Biochemist: The target is a PIN domain-containing protein: MSGALVLDSEGLAKAVQRDREVHEWLVAAREADLPVVTSAAVLVEVMHPRINDAALRWTLSRLRVEPVTQALAQSAAALLRAAGLHGHKYAIDAMLCATALQQPGRVTVLTPDVEDVGLLTAGHTRVVAAKV

The starting nanobody, numbered sequentially along its chain, is: EVQLVESGGGVVQPGGSLRLSCAASGFTFSSYFWSWVRQAPGKGPEWVSSITHDGTIKLYADSVKGRFTISRDNSKNTLYLQMNSLRPEDTALYYCARDPNQPMSVNGDVSSQGTLVTVSS

Structure prediction before any mutation:
């Protein structure tokens, strides 16, 4: 079975905090043998000075952090253009959605912004958002 | 017209099993997450289980994990809940709900009327 569980900034922050709902998603992904993935761009929002470094390191060791290459950034820019969104406000969301679209199979994105992910991934029905 | 019709409830002894079904019509079943919710007499609704649109991810409340299994058959537009090792505290009205992409909540945008499950010696 191919697919992935993708964490946006809030999903990753909640994983670090051991939020009960996000934890259940992580358990379910492990039971389904699905990789848990995030974008390196997301770390810019999550790695603030007051974060618990040990919890962050533990969390990152259990997931895959995908790099933001030039090709990925160009893909993210194309998603913004198609959605009619400006890159200034939505850049990290777009890079995360581009990362999600690089994963094979069925992809679920954990985000508080289901509508924004829906706009950025419109036309790619194998990618769905779930609110956390 | 959107309709959800559930079945499979009844009376069973502790340790027994039941399989609930929820048949959907009037919309594209496969485009949605689905949930089971239960409401015990005199209590508020409690989320039980959710399943993603293609069935790849299944979520369970701690109280039912290991005993209940959610599944879906998109070709039959039907959601299922297999309930094993039933306990008296599982007694409730069980209903299915179409999930607005927020699993682990009790408020679906469309829900069935419910089927009663009673677990008693």

Structural biologist: Every structure and outcome here is a computed prediction about the interface, and none is a laboratory measurement.

Biochemist: The first round changes the binder from I to D at position 57. What happens?

Structural biologist: The variant is predicted to bind far worse. I57 rests against the target's W25, in a helix, and L34, in a loop, while with aspartate the binder cannot be placed reliably. A charged group probably pays heavily for giving up water beside these hydrophobic side chains.

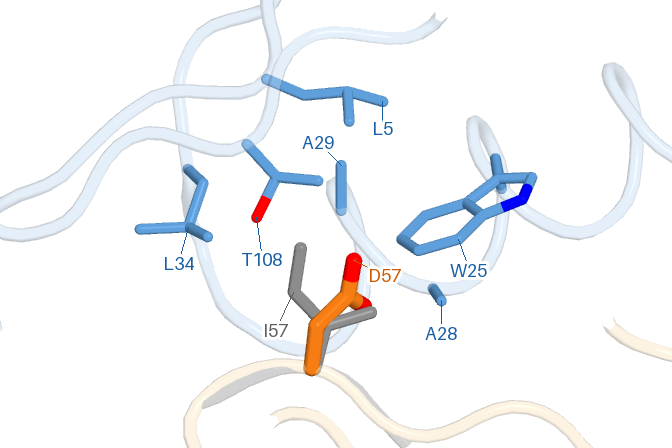
I to D at position 57, overlaid on the parent's pose, with the old side chain gray, the new one orange and target residues, including W25 and L34, blue. Dashes in these pictures mark polar contacts in a single prediction; the text goes by what most predictions agree on, which may be fewer bonds.

Biochemist: What about T to V at position 56?

Structural biologist: It is predicted to bind better and becomes the parent sequence. Threonine touches the target's M1, whereas valine lies against its L34. Exchanging a hydroxyl for a methyl keeps the size and plausibly suits that nonpolar neighbour. The gain comes even though binder D54 loses its salt bridge to target R106.

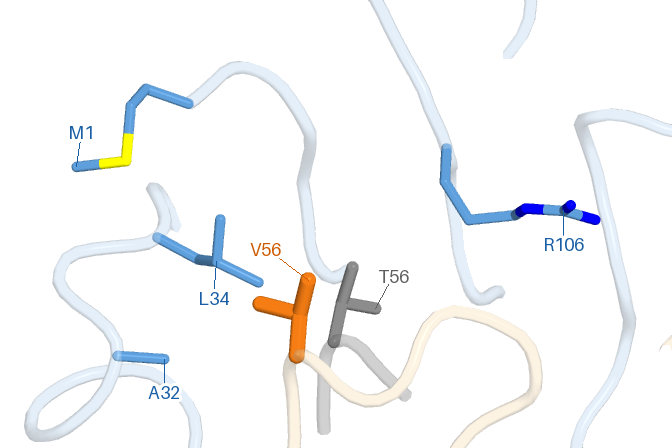
T to V at position 56, with target M1, A32, L34 and R106.

Biochemist: And W to M at position 34 of the binder?

Structural biologist: Predicted binding is about the same, so the parent sequence keeps tryptophan. Neither side chain makes a consistent contact with the target, which may be why the smaller one is tolerated.

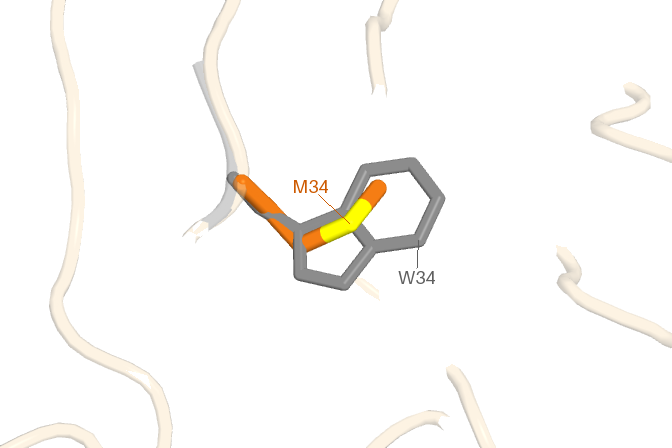
W to M at position 34, with no target residue near enough to draw.

Biochemist: How does Q to Y at position 102 fare?

Structural biologist: This replacement is predicted to bind far worse. Glutamine lies against K131 on a target strand, but tyrosine only grazes that lysine and the target's E21. The rigid ring may fit less well than the flexible amide chain. New contacts from binder S30 and H53 to target R106, and from H53 to the backbone of target R126, do not make up for it.

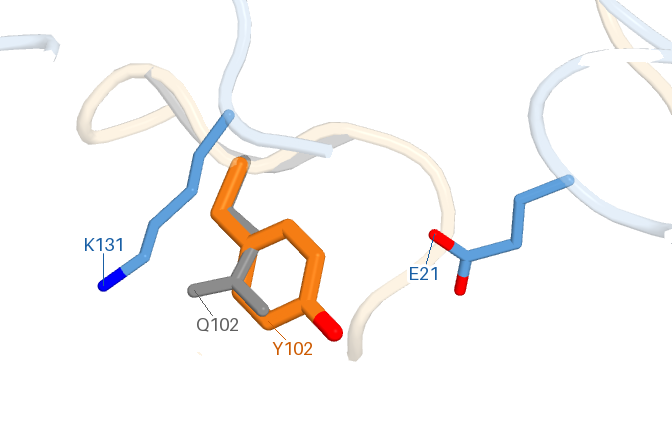
Q to Y at position 102, with target E21 and K131.

Biochemist: The next round pairs L to V at position 59 with M to K at position 104. What is the result?

Structural biologist: Together they are predicted to bind far worse. On the target helix, binder L59 covers E24 and W25, and binder M104 touches E21 and E24. The variant has no dependable bound arrangement. Shortening one hydrophobic side chain and charging another could each do harm, and this round cannot separate them.

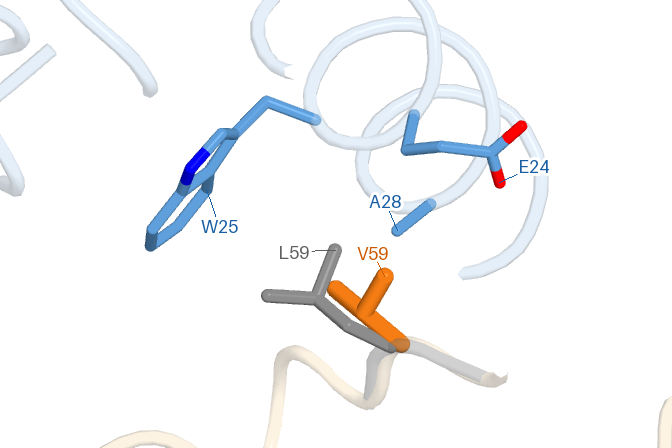
L to V at position 59, overlaid on the parent's pose, with target E24, W25 and A28.

Biochemist: What does M to Y at position 104 do?

Structural biologist: Tyrosine is predicted to bind much worse. It touches target E21 and hydrogen bonds to its backbone, and binder H53 gains contact with target R106, but methionine's contact with target E24 is gone. The added hydrogen bond apparently cannot replace a flexible chain's fit along the helix.

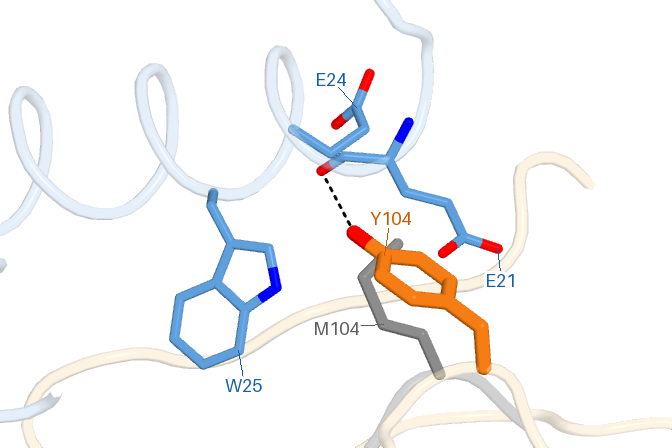
M to Y at position 104, with target E21, E24 and W25.

Biochemist: How about H to W at position 53 together with K to M at position 58?

Structural biologist: The pair leaves predicted binding essentially unchanged and is not kept. Histidine touches the target's V128; tryptophan also reaches its R106 and R126 and hydrogen bonds to its T108. Position 58 only brushes target A28 either way. Elsewhere, binder I57 gains target A29 while binder M104 loses target E24, so gains and losses may cancel.

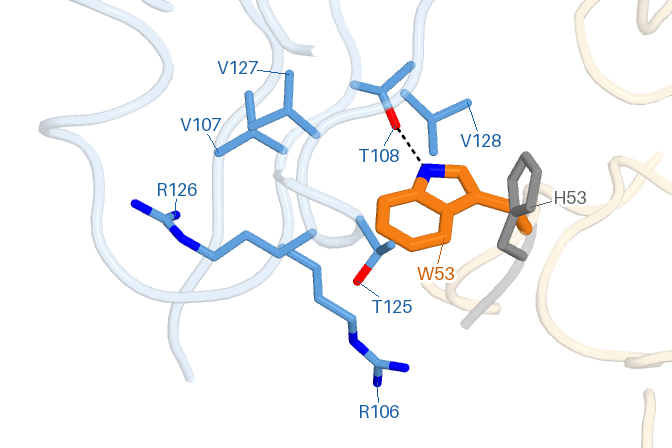
H to W at position 53, with target residues including R106, T108, R126 and V128.

Biochemist: And H to G at position 53?

Structural biologist: With glycine the design is predicted to bind better, so the parent sequence now carries G53 and V56. The contact with target V128 disappears and glycine makes no lasting one of its own, so contacts do not explain the gain. Perhaps its backbone freedom lets the loop settle in a way that neither ring allows.

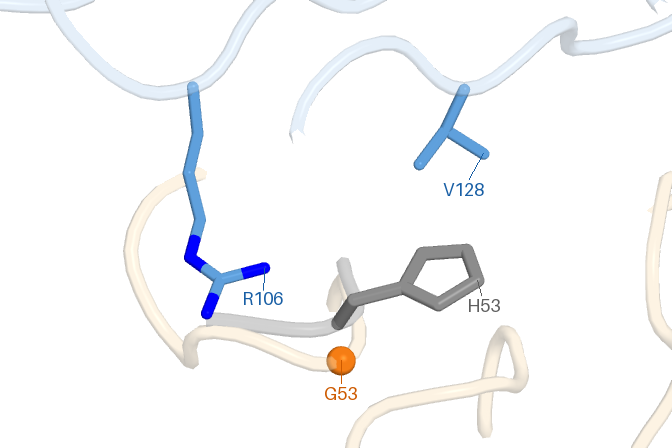
H to G at position 53, with target R106 and V128.

Biochemist: On that parent sequence, what follows from M to F at position 104?

Structural biologist: It is predicted to bind worse. Methionine here spans the target's E21, E24 and W25, while phenylalanine keeps E21 and W25 but misses E24. Both side chains are hydrophobic, which suggests that shape and flexibility matter as well.

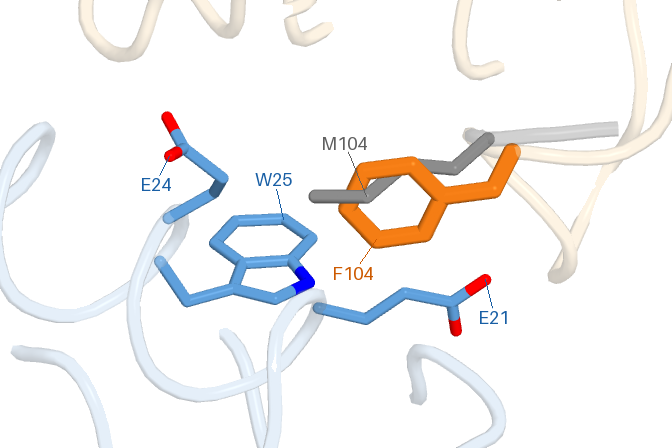
M to F at position 104, with target E21, E24 and W25.

Biochemist: What about M to G at position 104?

Structural biologist: That variant is predicted to bind far worse. Without a side chain, the position has no steady hold on target E21, E24 or W25. Methionine's packing against the helix therefore seems to be a real part of the interface.

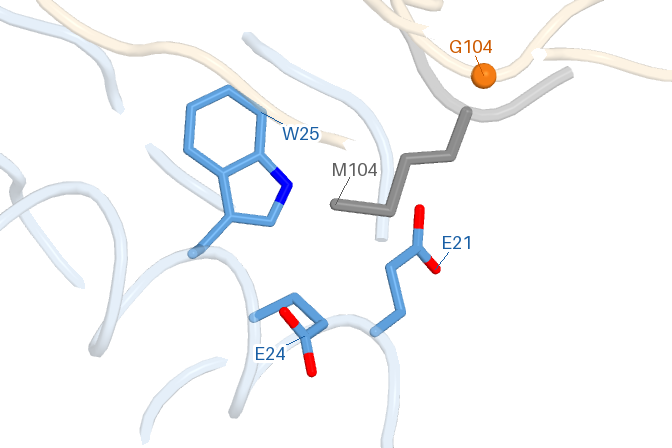
M to G at position 104, with target E21, E24 and W25.

Biochemist: How does the round with T to M at position 52 turn out?

Structural biologist: Methionine there is predicted to bind far worse. Threonine sits against the target's W25, whereas the longer chain meets its T108, on a strand, instead. The likely reading is that the space beside the tryptophan suits a compact residue.

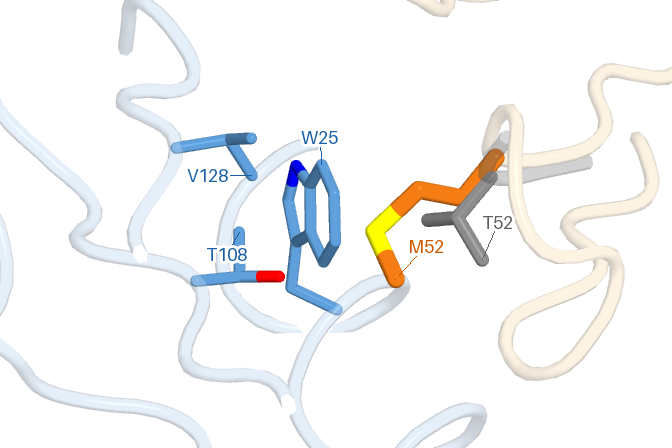
T to M at position 52, with target W25, T108 and V128.

Biochemist: And M to K at position 104, this time alone?

Structural biologist: Lysine is predicted to bind worse. It trades methionine's packing on target E21, E24 and W25 for a salt bridge with E24, while binder K65 loses its own bridge to that glutamate. Binder Q102 also loses target K131, though binder F33 gains target T108. The new charge pair may simply displace an existing one. The drop is milder than with V59 alongside, hinting that valine adds harm, although the parent sequences differ.

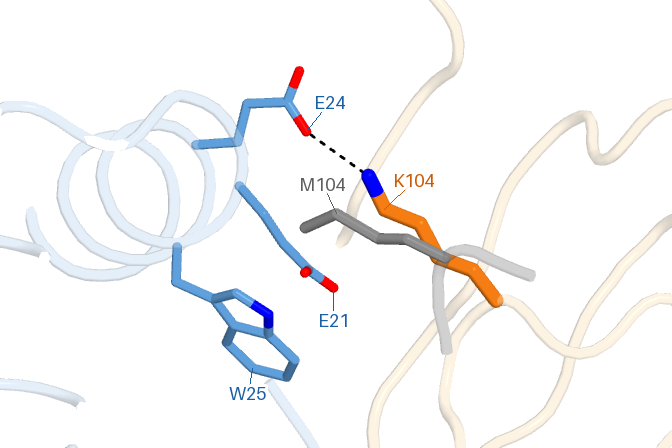
M to K at position 104, with target E21, E24 and W25.

Biochemist: M to Y at position 104 comes up again, now with G53 present. What happens?

Structural biologist: Once more it is predicted to bind far worse. In place of methionine's fit against target E21, E24 and W25, there is no trustworthy placement of the binder. Glycine at 53 does not appear to make the bulky ring any easier to accommodate.

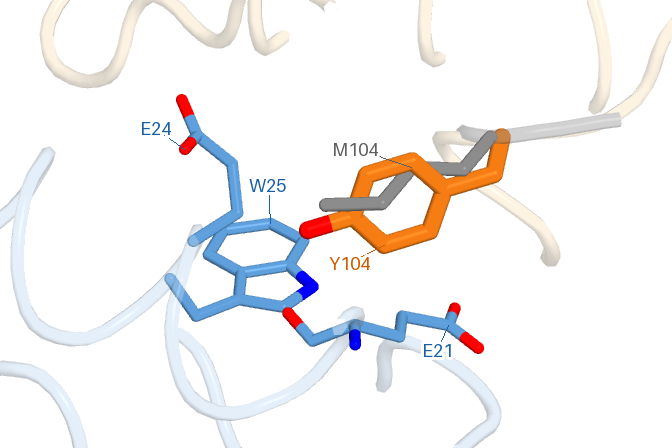
M to Y at position 104, overlaid on the parent's pose, with target E21, E24 and W25.

Biochemist: What is the effect of P to M at position 103?

Structural biologist: The design is predicted to bind much worse. Proline touches both W25 on the target's helix and A130 on its strand, and methionine keeps only W25. Neighbouring binder M104 also loses W25, although binder D54 regains its salt bridge with target R106. Proline's ring probably holds the loop in a shape that serves both positions.

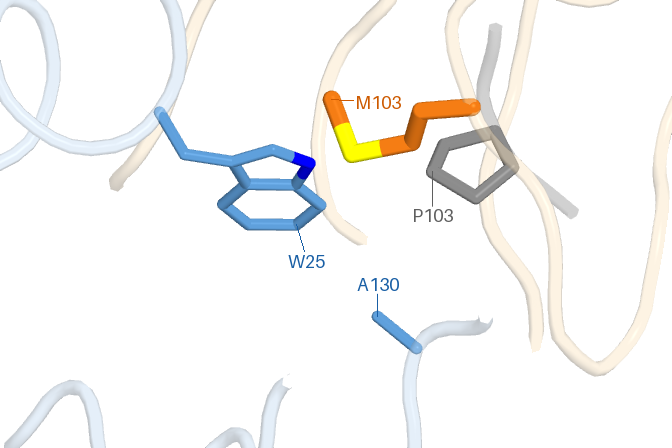
P to M at position 103, with target W25 and A130.

Biochemist: And L to Y at position 59?

Structural biologist: This one is predicted to bind far worse. Leucine nestles against target E24 and W25, but with tyrosine the complex is too uncertain to read contacts from. I would infer that the larger, flatter side chain fits poorly against the helix.

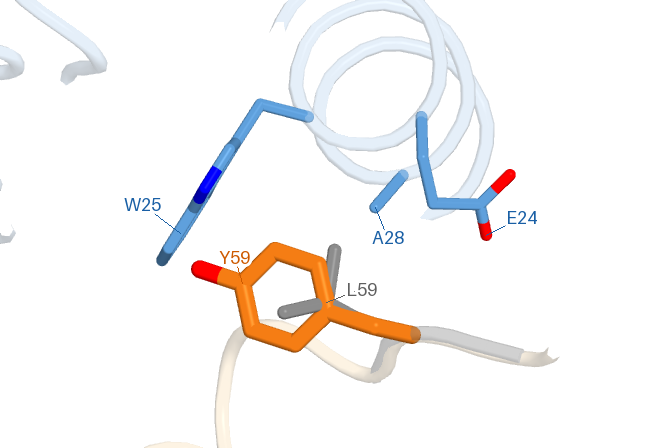
L to Y at position 59, overlaid on the parent's pose, with target E24, W25 and A28.

Biochemist: How does N to F at position 101 compare with the parent sequence?

Structural biologist: It is predicted to bind far worse. Asparagine touches the target's V114, hydrogen bonds to the backbone of its A129, and pairs backbone to backbone with its K131. Phenylalanine preserves the V114 and K131 interactions but loses the bond to A129. That points to the side-chain amide as an anchor on the strand.

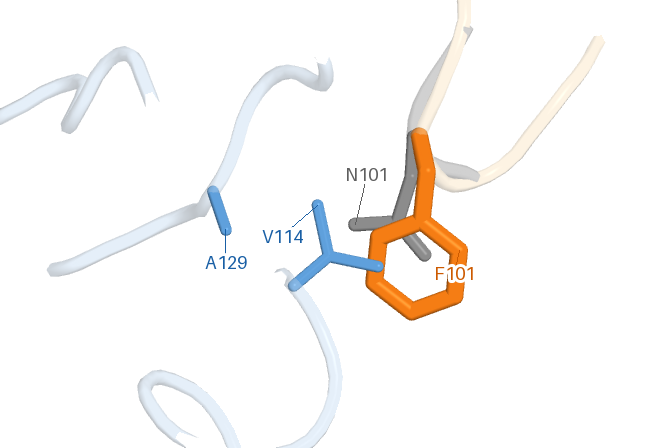
N to F at position 101, with target V114 and A129.

Biochemist: What about N to L at position 101?

Structural biologist: Leucine, too, is predicted to bind far worse, and no convincing complex emerges. It is close to asparagine in size, but its side chain cannot hydrogen bond to target A129. This strengthens the inference that the position needs its polar group.

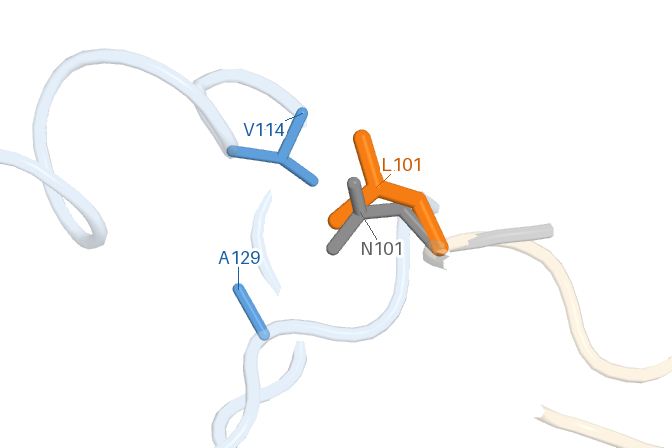
N to L at position 101, overlaid on the parent's pose, with target V114 and A129.

Biochemist: What comes of combining W to M at position 34 with P to K at position 100?

Structural biologist: The combination is predicted to bind better, and both replacements are kept. Binder position 34 has no regular target contact before or after. P100 just skims target A129, and lysine has no consistent partner, so the contacts offer no explanation. M34 alone makes little difference on an earlier parent sequence, which suggests a role for K100 or for the pair, perhaps through loop shape.

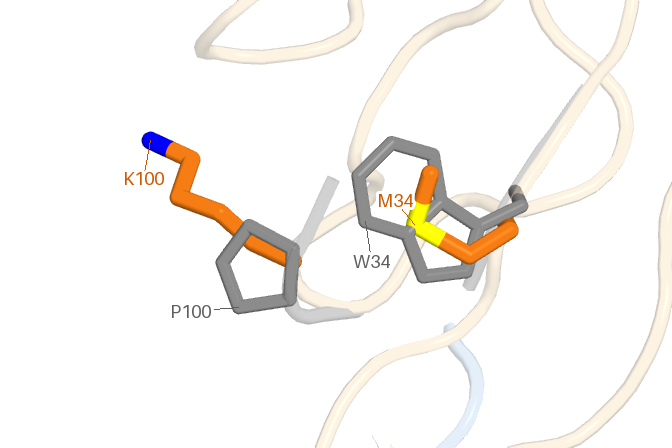
P to K at position 100 and W to M at position 34, with no target residue near enough to draw.

Biochemist: Which design is best overall?

Structural biologist: The one carrying M34, G53, V56 and K100, which is predicted to bind far better than the start and has a confidently modelled interface: EVQLVESGGGVVQPGGSLRLSCAASGFTFSSYFMSWVRQAPGKGPEWVSSITGDGVIKLYADSVKGRFTISRDNSKNTLYLQMNSLRPEDTALYYCARDKNQPMSVNGDVSSQGTLVTVSS

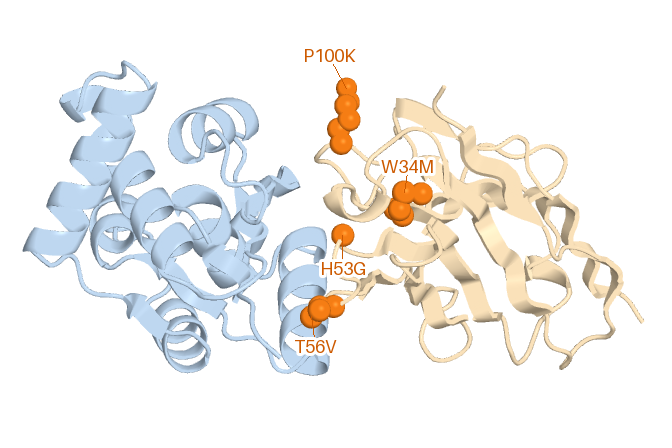
The whole final complex, with the target pale blue, the binder pale orange and side chains that differ from the start as orange spheres.

Biochemist: So what does this target want from a binder?

Structural biologist: The predictions favor close, largely nonpolar packing around the target's W25, supplied by binder F33, T52, I57, L59, P103 and M104. Among the residues compared, they prefer compact threonine at 52, leucine at 59, rigid proline at 103 and flexible methionine at 104. Branched hydrophobic side chains at 56 and 57 suit the target's L34. Along the target strand, they favor binder N101, hydrogen bonded to the backbone at A129 and K131, with binder Q102 against K131. Glycine is preferred at 53 despite making no steady contact.

They disfavor a negative charge at 57, a long chain at 52 or 103, aromatic rings at 59, 102 or 104, and hydrophobic replacements at 101. At 104 they also argue against removing the side chain, or giving up its packing across the helix for a new hydrogen bond or salt bridge.